Biochemist: The target is the ribosomal protein S18 acetylase RimI-like enzyme from Actinomycetes: METTPAAAPPLRLVPMTDEEYAPRRAAMIEAHAQGVAAAGGLPVDETRQASERQSDELLPQGVQTPDMLLFLGMVAEQSVGWLWIGLPRTPDRPEMAWIYYVAVDPGHRAKGYGRALLLAAERELTRRGVPRLGLNVYGHNTVAIGLYQSLGFEVTAQQMAKPLPEA

The starting nanobody, numbered sequentially along its chain, is: DVQLQESGGGSVQAGGSLTLSCTASGLSLSLQPMGWYRQAPGKERELIATIMGRRVINYKDSVQGRFIITRDNTGDNTKSTVTLQMNRLKPEDTAVYYCNTRGLWGPRQTWGQGTRVTVSS

Structure prediction before any mutation:
């Protein structure tokens, strides 16, 4: 009788409850605000307030907001991360879903769970008949850029800058 | 609700100048990226200039050095005015010019109705 090594449990996406979203909201808002502030050379405190207000406007019914999918990533019975996806709704972009946020929980980083979350999201969106998936990533986040490119994301637009020598 | 109003279009002879304005109203607009697009007859709409905050500015090569985008957040930060100063205009600049903004989250954009610019030789 030949035994094979047990495979690791696959990552499953489980719909979040409001009680699960609530403790994760502040970190999401802070991460988003830091990226916006850096990209625009803006004060982080004002950006945090705007990021919070606009995220609440996008989620007026919290996790039950229509066309917004908030999922925990579960491996066995343990949460390893989460993501927020917007389904296509507008006539001018009817076929593209969007990743608003994705994070690996702090104790689970550097174990491939970022990739696993994204692959699980792609399977879910494919099952729903969504033909394209987009996101925004800032240029300083080279680890995330590398991950996205390895998953087949392609750059559709870039902003670039260089310092100039002092006179 | 974000609302955009464009103004300043018209006719000008080649070599002339025009100034376009776009007034955006709504919450926290001073922080949102704003931009100008144009659509010439029979062509696709193209991005020509963007501004984020007051100082992160990008131009399409064909307008660099001739067009200047600036931003003024007057009042209590509920309004933002973005100006496109267009200098040394050429007949190829003839188009409908649209201003645009996007929220801080996601891909959602808001467009103005457009203002026509005609440059005659």
């Amino acid at each position: 009788m030949e035994t094979t090594p047990a495979a690791a449990p696959p990552l499953r996406l489980v719909p979040m409850t409001d009680e699960e979203y609530a403790p994760r909201r502040a970190a999401m808002i802070e991460a988003h605000a830091q990226g916006v502030a850096a990209a625009g050379g803006l004060p982080v405190d004002e950006t945090r307030q705007a990021s919070e207000r606009q995220s609440d406007e996008l989620l007026p019914q919290g996790v039950q907001t229509p066309d917004m999918l908030l999922f925990l990533g579960m491996v066995a019975e343990q949460s390893v991360g989460w993501l927020w996806i917007g389904l296509p709704r507008t006539p001018d972009r009817p076929e593209m879903a969007w990743i608003y946020y994705v994070a690996v929980d702090p104790g689970h980083r550097a174990k491939g769970y970022g990739r696993a979350l994204l692959l699980a999201a792609e399977r879910e969106l494919t099952r729903r008949g969504v033909p394209r998936l987009g996101l925004n990533v800032y240029g300083h986040n080279t680890v995330a850029i590398g991950l996205y490119q390895s998953l087949g994301f392609e750059v559709t637009a870039q902003q670039m800058a260089k310092p100039l020598p002092e006179a | 609700d974000v609302q955009l109003q464009e103004s300043g279009g018209g006719s000008v002879q080649a070599g002339g100048s025009l100034t376009l304005s776009c007034t955006a109203s709504g919450l926290s607009l001073s922080l949102q990226p704003m931009g100008w697009y144009r659509q010439a007859p029979g062509k696709e709409r193209e991005l020509i200039a963007t501004i984020m905050g007051r100082r992160v500015i990008n131009y399409k090569d064909s307008v660099q050095g001739r067009f200047i985008i600036t931003r003024d957040n007057t009042g209590d930060n509920t309004k933002s005015t973005v100006t496109l100063q267009m200098n040394r205009l050429k007949p190829e600049d003839t188009a409908v010019y649209y201003c645009n903004t996007r929220g801080l989250w996601g891909p959602r954009q808001t467009w103005g109705q457009g203002t026509r610019v005609t440059v005659s030789s």

Structural biologist: All the structures and binding effects here are computed rather than measured.

Biochemist: What do M52F and R55D do in the nanobody's CDR2?

Structural biologist: The ranking is essentially unchanged, so neither swap is kept. Phe52 covers the same nonpolar patch as methionine: target Val36, Ala39 and Gly40. Position 55 stays clear of the target with either charge.

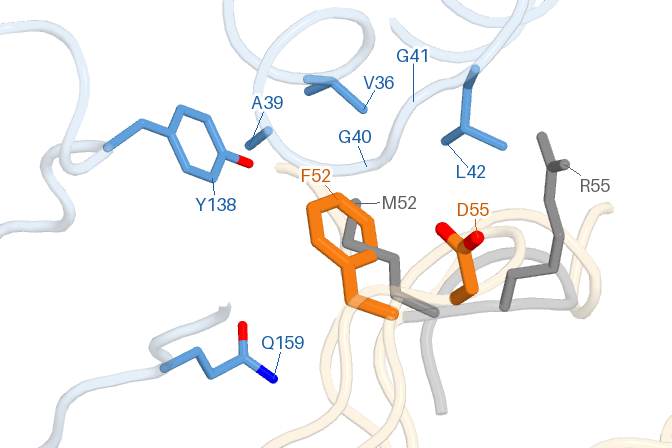
M52F and R55D near target Val36, Ala39 and Gly40, with old side chains gray, new ones orange and target residues blue. The close-ups each come from a single predicted structure, whose polar contacts are dashed; the text counts only contacts that most of the models share.

Biochemist: What about V56L in CDR2, with G106R and P107I in CDR3?

Structural biologist: That variant ranks far worse and cannot be placed reliably. In the starting design, Val56 meets target Gly40, Gly106 grazes target Trp98 and Tyr100, and Pro107 rests against Trp98. Replacing glycine and proline may disturb the loop's shape, but no swap is isolated.

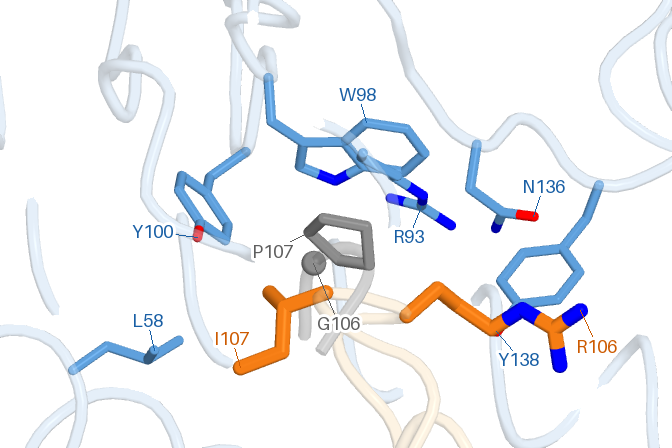
P107I and G106R near target Arg93, Trp98 and Tyr100.

Biochemist: And L27F and L31Y in CDR1, plus R102W in CDR3?

Structural biologist: Predicted affinity is lower. Phe27 loses most of leucine's contact with target Arg53. Tyr31 keeps target Leu42 and adds a hydrogen bond to target Glu46, while position 102 remains unengaged. An extra hydrogen bond doesn't guarantee a better variant.

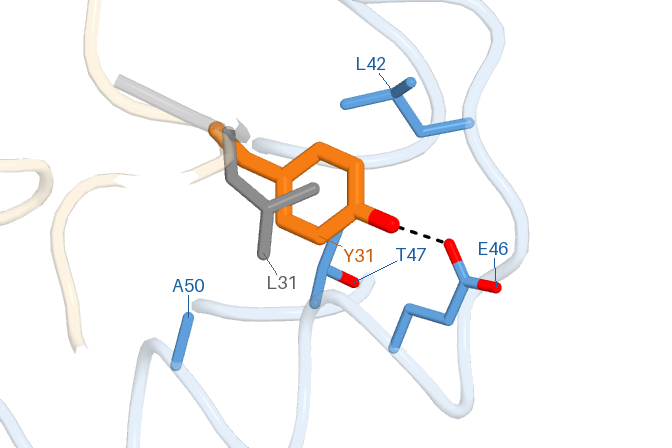
L31Y beside target Leu42 and Glu46.

Biochemist: How does CDR3 take L104R with W105Y?

Structural biologist: Computed binding goes down sharply, and no trustworthy pose emerges. The original Leu104 lies against target Ala50 and Gln54, its backbone hydrogen-bonding to target His32 and Gln54. Trp105 fills a pocket lined by target Met28, His32, Leu58, Trp84 and Tyr100. A charge beside that pocket or a smaller ring within it could be costly.

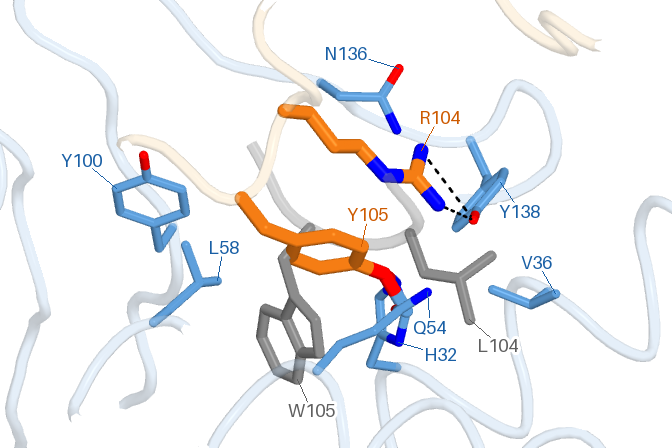
W105Y and L104R near target His32, Gln54 and Tyr100.

Biochemist: What happens with S28Y in CDR1?

Structural biologist: It ranks better and becomes the current lead. Serine only brushes the target helix, whereas tyrosine lies along its Gln49, Ala50 and Arg53. The binder's framework Asn77 also gains a hydrogen bond to target Glu46, so the benefit may be partly indirect.

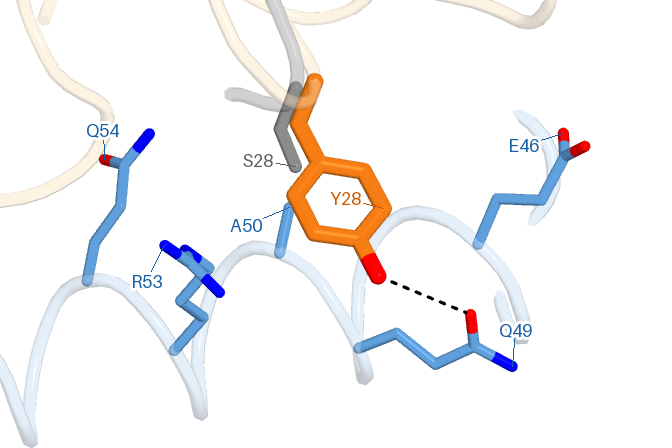
S28Y beside target Gln49, Ala50 and Arg53.

Biochemist: Suppose that lead takes Y28I, with R108Y in CDR3?

Structural biologist: It is predicted to bind much more weakly. Ile28 loses tyrosine's helix contacts, and Tyr108 only skims the target where arginine had no lasting contact. The binder repositions, pulling Met52 off target Ala39 and Gly40 and bringing its Asp1 near the like-charged target Glu57. Either swap could drive that movement.

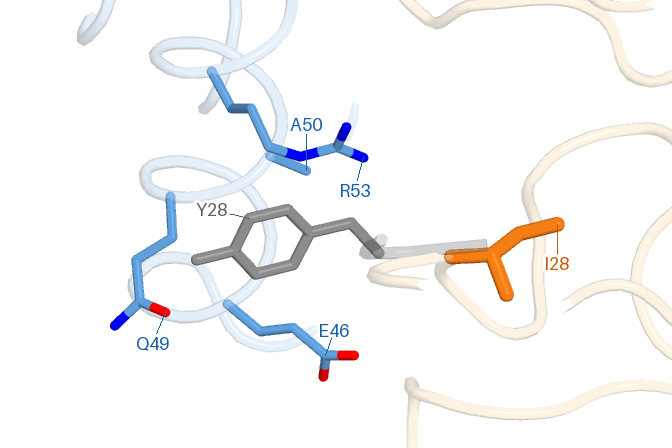
Y28I near target Gln49, Ala50 and Arg53.

Biochemist: And Y28F together with L104F?

Structural biologist: The pair ranks worse. Phe28 keeps target Ala50 and Arg53 but loses Gln49. Phe104 touches more of the target than leucine, yet its backbone bond to target Gln54 disappears, as do the hydrogen bonds from binder Gln32 to Gln54 and binder Asn77 to target Glu46. Added bulk may be displacing polar contacts.

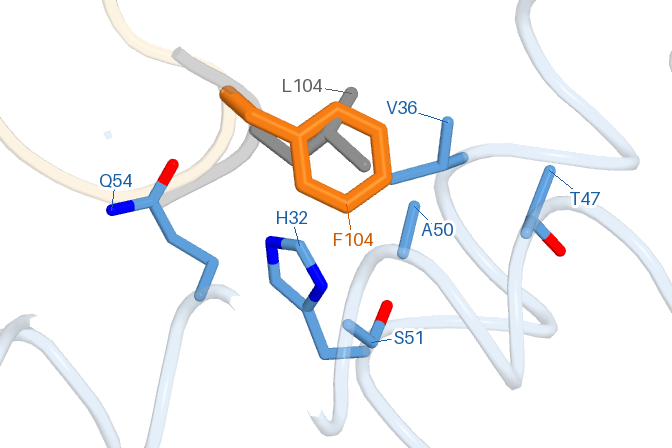
L104F among target His32, Val36, Ala50 and Gln54.

Biochemist: What does M52F do when paired with R102H?

Structural biologist: Computed binding goes up, and both swaps join Tyr28 in the current lead. Phe52 holds methionine's patch and now reaches target Leu42, plausibly a good setting for a flat hydrophobic ring. Histidine gives up arginine's faint contact with target Gln159. Since M52F was in a neutral pair earlier, it can't take sole credit.

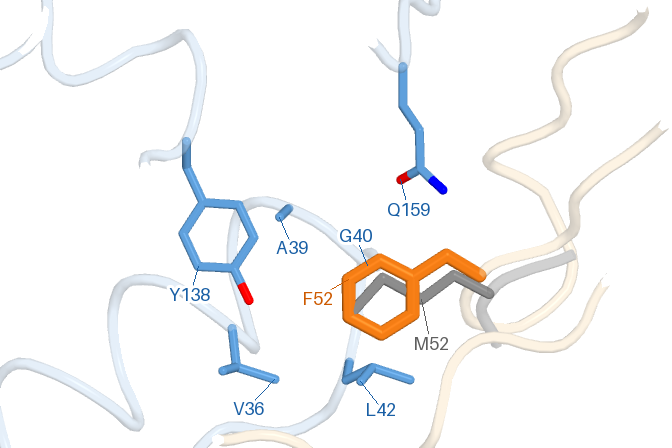
M52F beside target Val36, Ala39, Gly40 and Leu42.

Biochemist: How about Q32E in CDR1 and P107E in CDR3?

Structural biologist: This variant has lower predicted affinity. Glu32 preserves the hydrogen bond to target Gln54. Glu107 keeps proline's contact with target Tyr100 but trades target Trp98 for Leu58. Despite new backbone bonds to target Arg93, a carboxylate may sit poorly on this largely hydrophobic surface, though both swaps add charge.

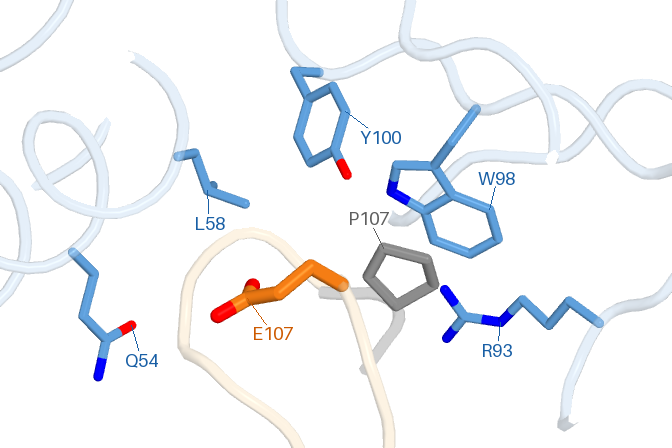
P107E near target Leu58, Arg93, Trp98 and Tyr100.

Biochemist: And W105L alone?

Structural biologist: It ranks far worse. Leucine still touches target His32, Gln54, Ser55 and Leu58, but loses Met28, Trp84 and Tyr100, along with the hydrogen bonds to target Ser51 and Trp98. Hydrophobicity alone seems insufficient: the pocket apparently needs the reach of the indole.

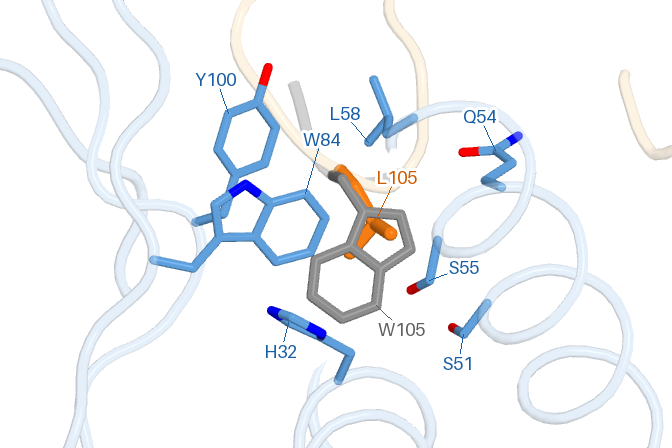
W105L among target His32, Leu58, Trp84 and Tyr100.

Biochemist: What comes of L29V in CDR1, with H102R and L104T?

Structural biologist: The variant is predicted to bind more tightly and takes over as the current lead, with Arg102 restored. Neither 29 nor 102 engages the target before or after. Thr104 keeps the backbone bond to target His32 and the contact with Val36, gives up Ala50, and can use its hydroxyl to bond to Gln54. Binder Trp105 also reaches target Ile29. Threonine plausibly suits this partly polar spot, but the three swaps share the result.

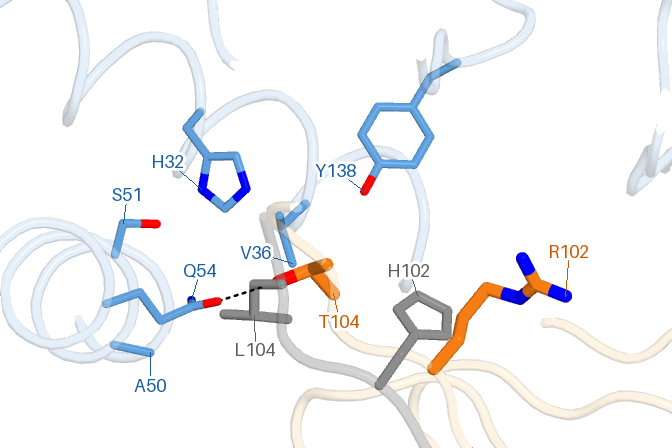
L104T and H102R, with target His32, Val36 and Gln54.

Biochemist: What if that position changes again, with T104Q?

Structural biologist: Predicted affinity is much lower. Glutamine retains target His32 and Val36 but hydrogen-bonds to Tyr138 instead of Gln54, and binder Val56 leaves target Gly40. The longer side chain may fit less well, although these modest changes don't fully explain so large a drop.

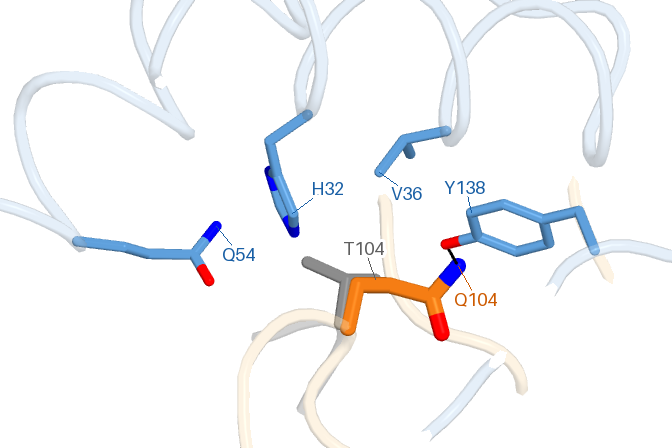
T104Q near target His32, Val36, Gln54 and Tyr138.

Biochemist: And F52K, W105T and P107V together?

Structural biologist: They rank far worse, with no dependable placement on the target. The swaps remove Phe52 from the target's Val36 patch, Trp105 from its pocket and Pro107 from target Trp98. Given W105L, losing tryptophan could be enough, but the effects aren't separated.

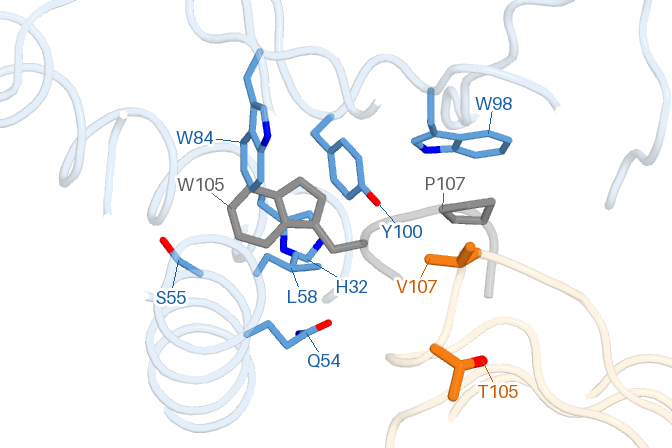
W105T and P107V, laid onto the earlier design's pose, near target His32, Trp84, Trp98 and Tyr100.

Biochemist: What does G53L do in CDR2?

Structural biologist: Computed binding falls steeply. Glycine sits lightly by target Gly40 and Leu42. Leucine presses against Leu42, but the binder moves: its Leu31 loses Leu42, its Val56 loses Gly40, and its Asn77 no longer bonds to target Glu46. There is probably too little room for that side chain.

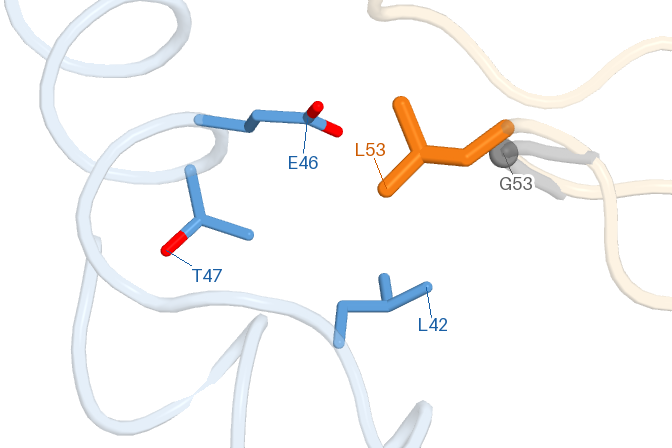
G53L near target Leu42, Glu46 and Thr47, with the old binder laid onto the new pose.

Biochemist: How does L31F fare?

Structural biologist: It ranks worse. Phenylalanine keeps leucine's contacts with target Leu42 and Glu46 and adds Thr47 and Ala50, but binder Asn77 loses its bond to Glu46. The earlier variant containing Tyr31 also ranks worse, so an aromatic ring may be too bulky here.

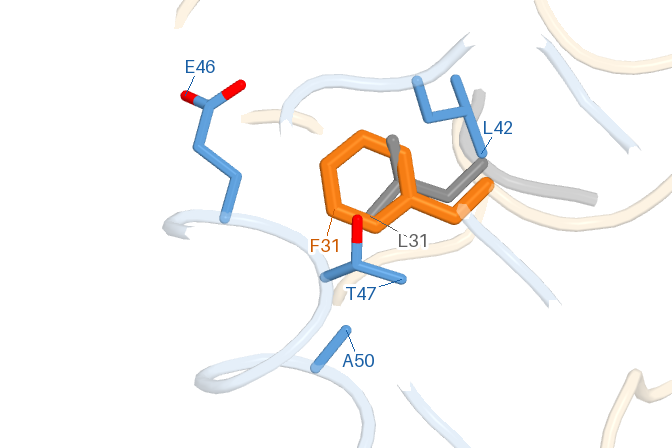
L31F among target Leu42, Glu46, Thr47 and Ala50.

Biochemist: And Y28G?

Structural biologist: Predicted affinity is about level, and the current lead stays. Glycine abandons target Gln49 and Ala50 and hardly reaches Arg53, while binder Thr104 loses its bond to target Gln54. The contacts don't explain this tolerance, but neither the ring nor that bond appears essential in this background.

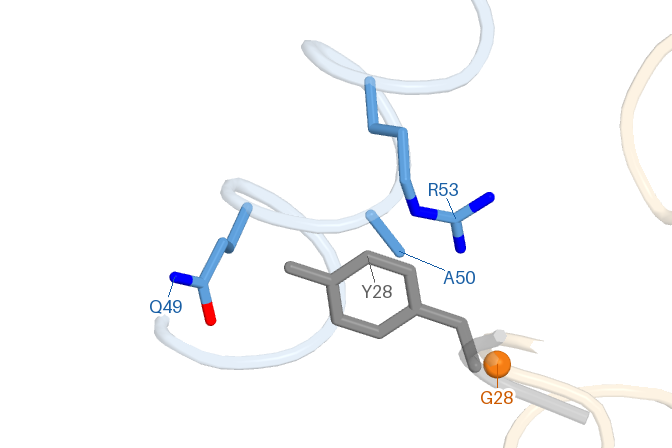
Y28G near target Gln49, Ala50 and Arg53.

Biochemist: Which design comes out best overall?

Structural biologist: The one carrying S28Y, L29V, M52F and L104T, which ranks far better than the start and has a confidently predicted interface: DVQLQESGGGSVQAGGSLTLSCTASGLYVSLQPMGWYRQAPGKERELIATIFGRRVINYKDSVQGRFIITRDNTGDNTKSTVTLQMNRLKPEDTAVYYCNTRGTWGPRQTWGQGTRVTVSS

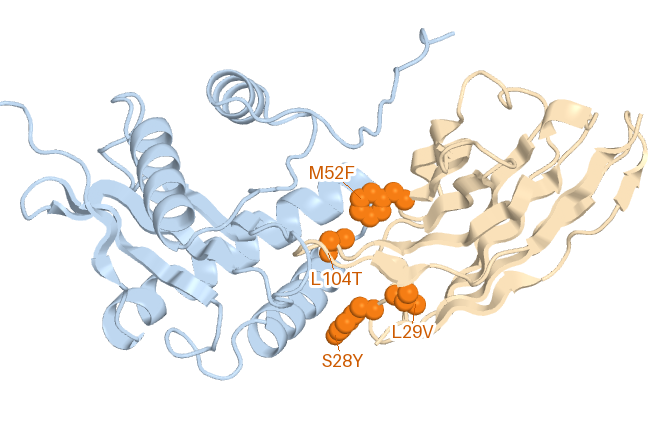
The whole final complex, with the target pale blue, the binder pale orange and side chains that differ from the start as orange spheres.

Biochemist: So what does this target want from a binder?

Structural biologist: Above all, the predictions favor tryptophan at binder position 105, filling the pocket around target Met28, His32, Trp84 and Tyr100. Beside it, they favor threonine or leucine at 104, with a backbone bond to target His32, and proline at 107 against target Trp98.

In CDR2, they favor phenylalanine or methionine at 52 over target Val36, Ala39 and Gly40, with glycine kept at 53. In CDR1, leucine at 31 suits target Leu42 and leaves the bond from binder Asn77 to target Glu46 intact. Tyrosine at 28 improves on serine along the target helix, although glycine does about as well in the final background.

They disfavor shrinking Trp105, putting glutamine at 104, and adding bulk at 31 or 53. Charges at 104 or 107 also look risky, though they appear only alongside other swaps. Here, touching more of the target often fails to help when established contacts are lost in exchange.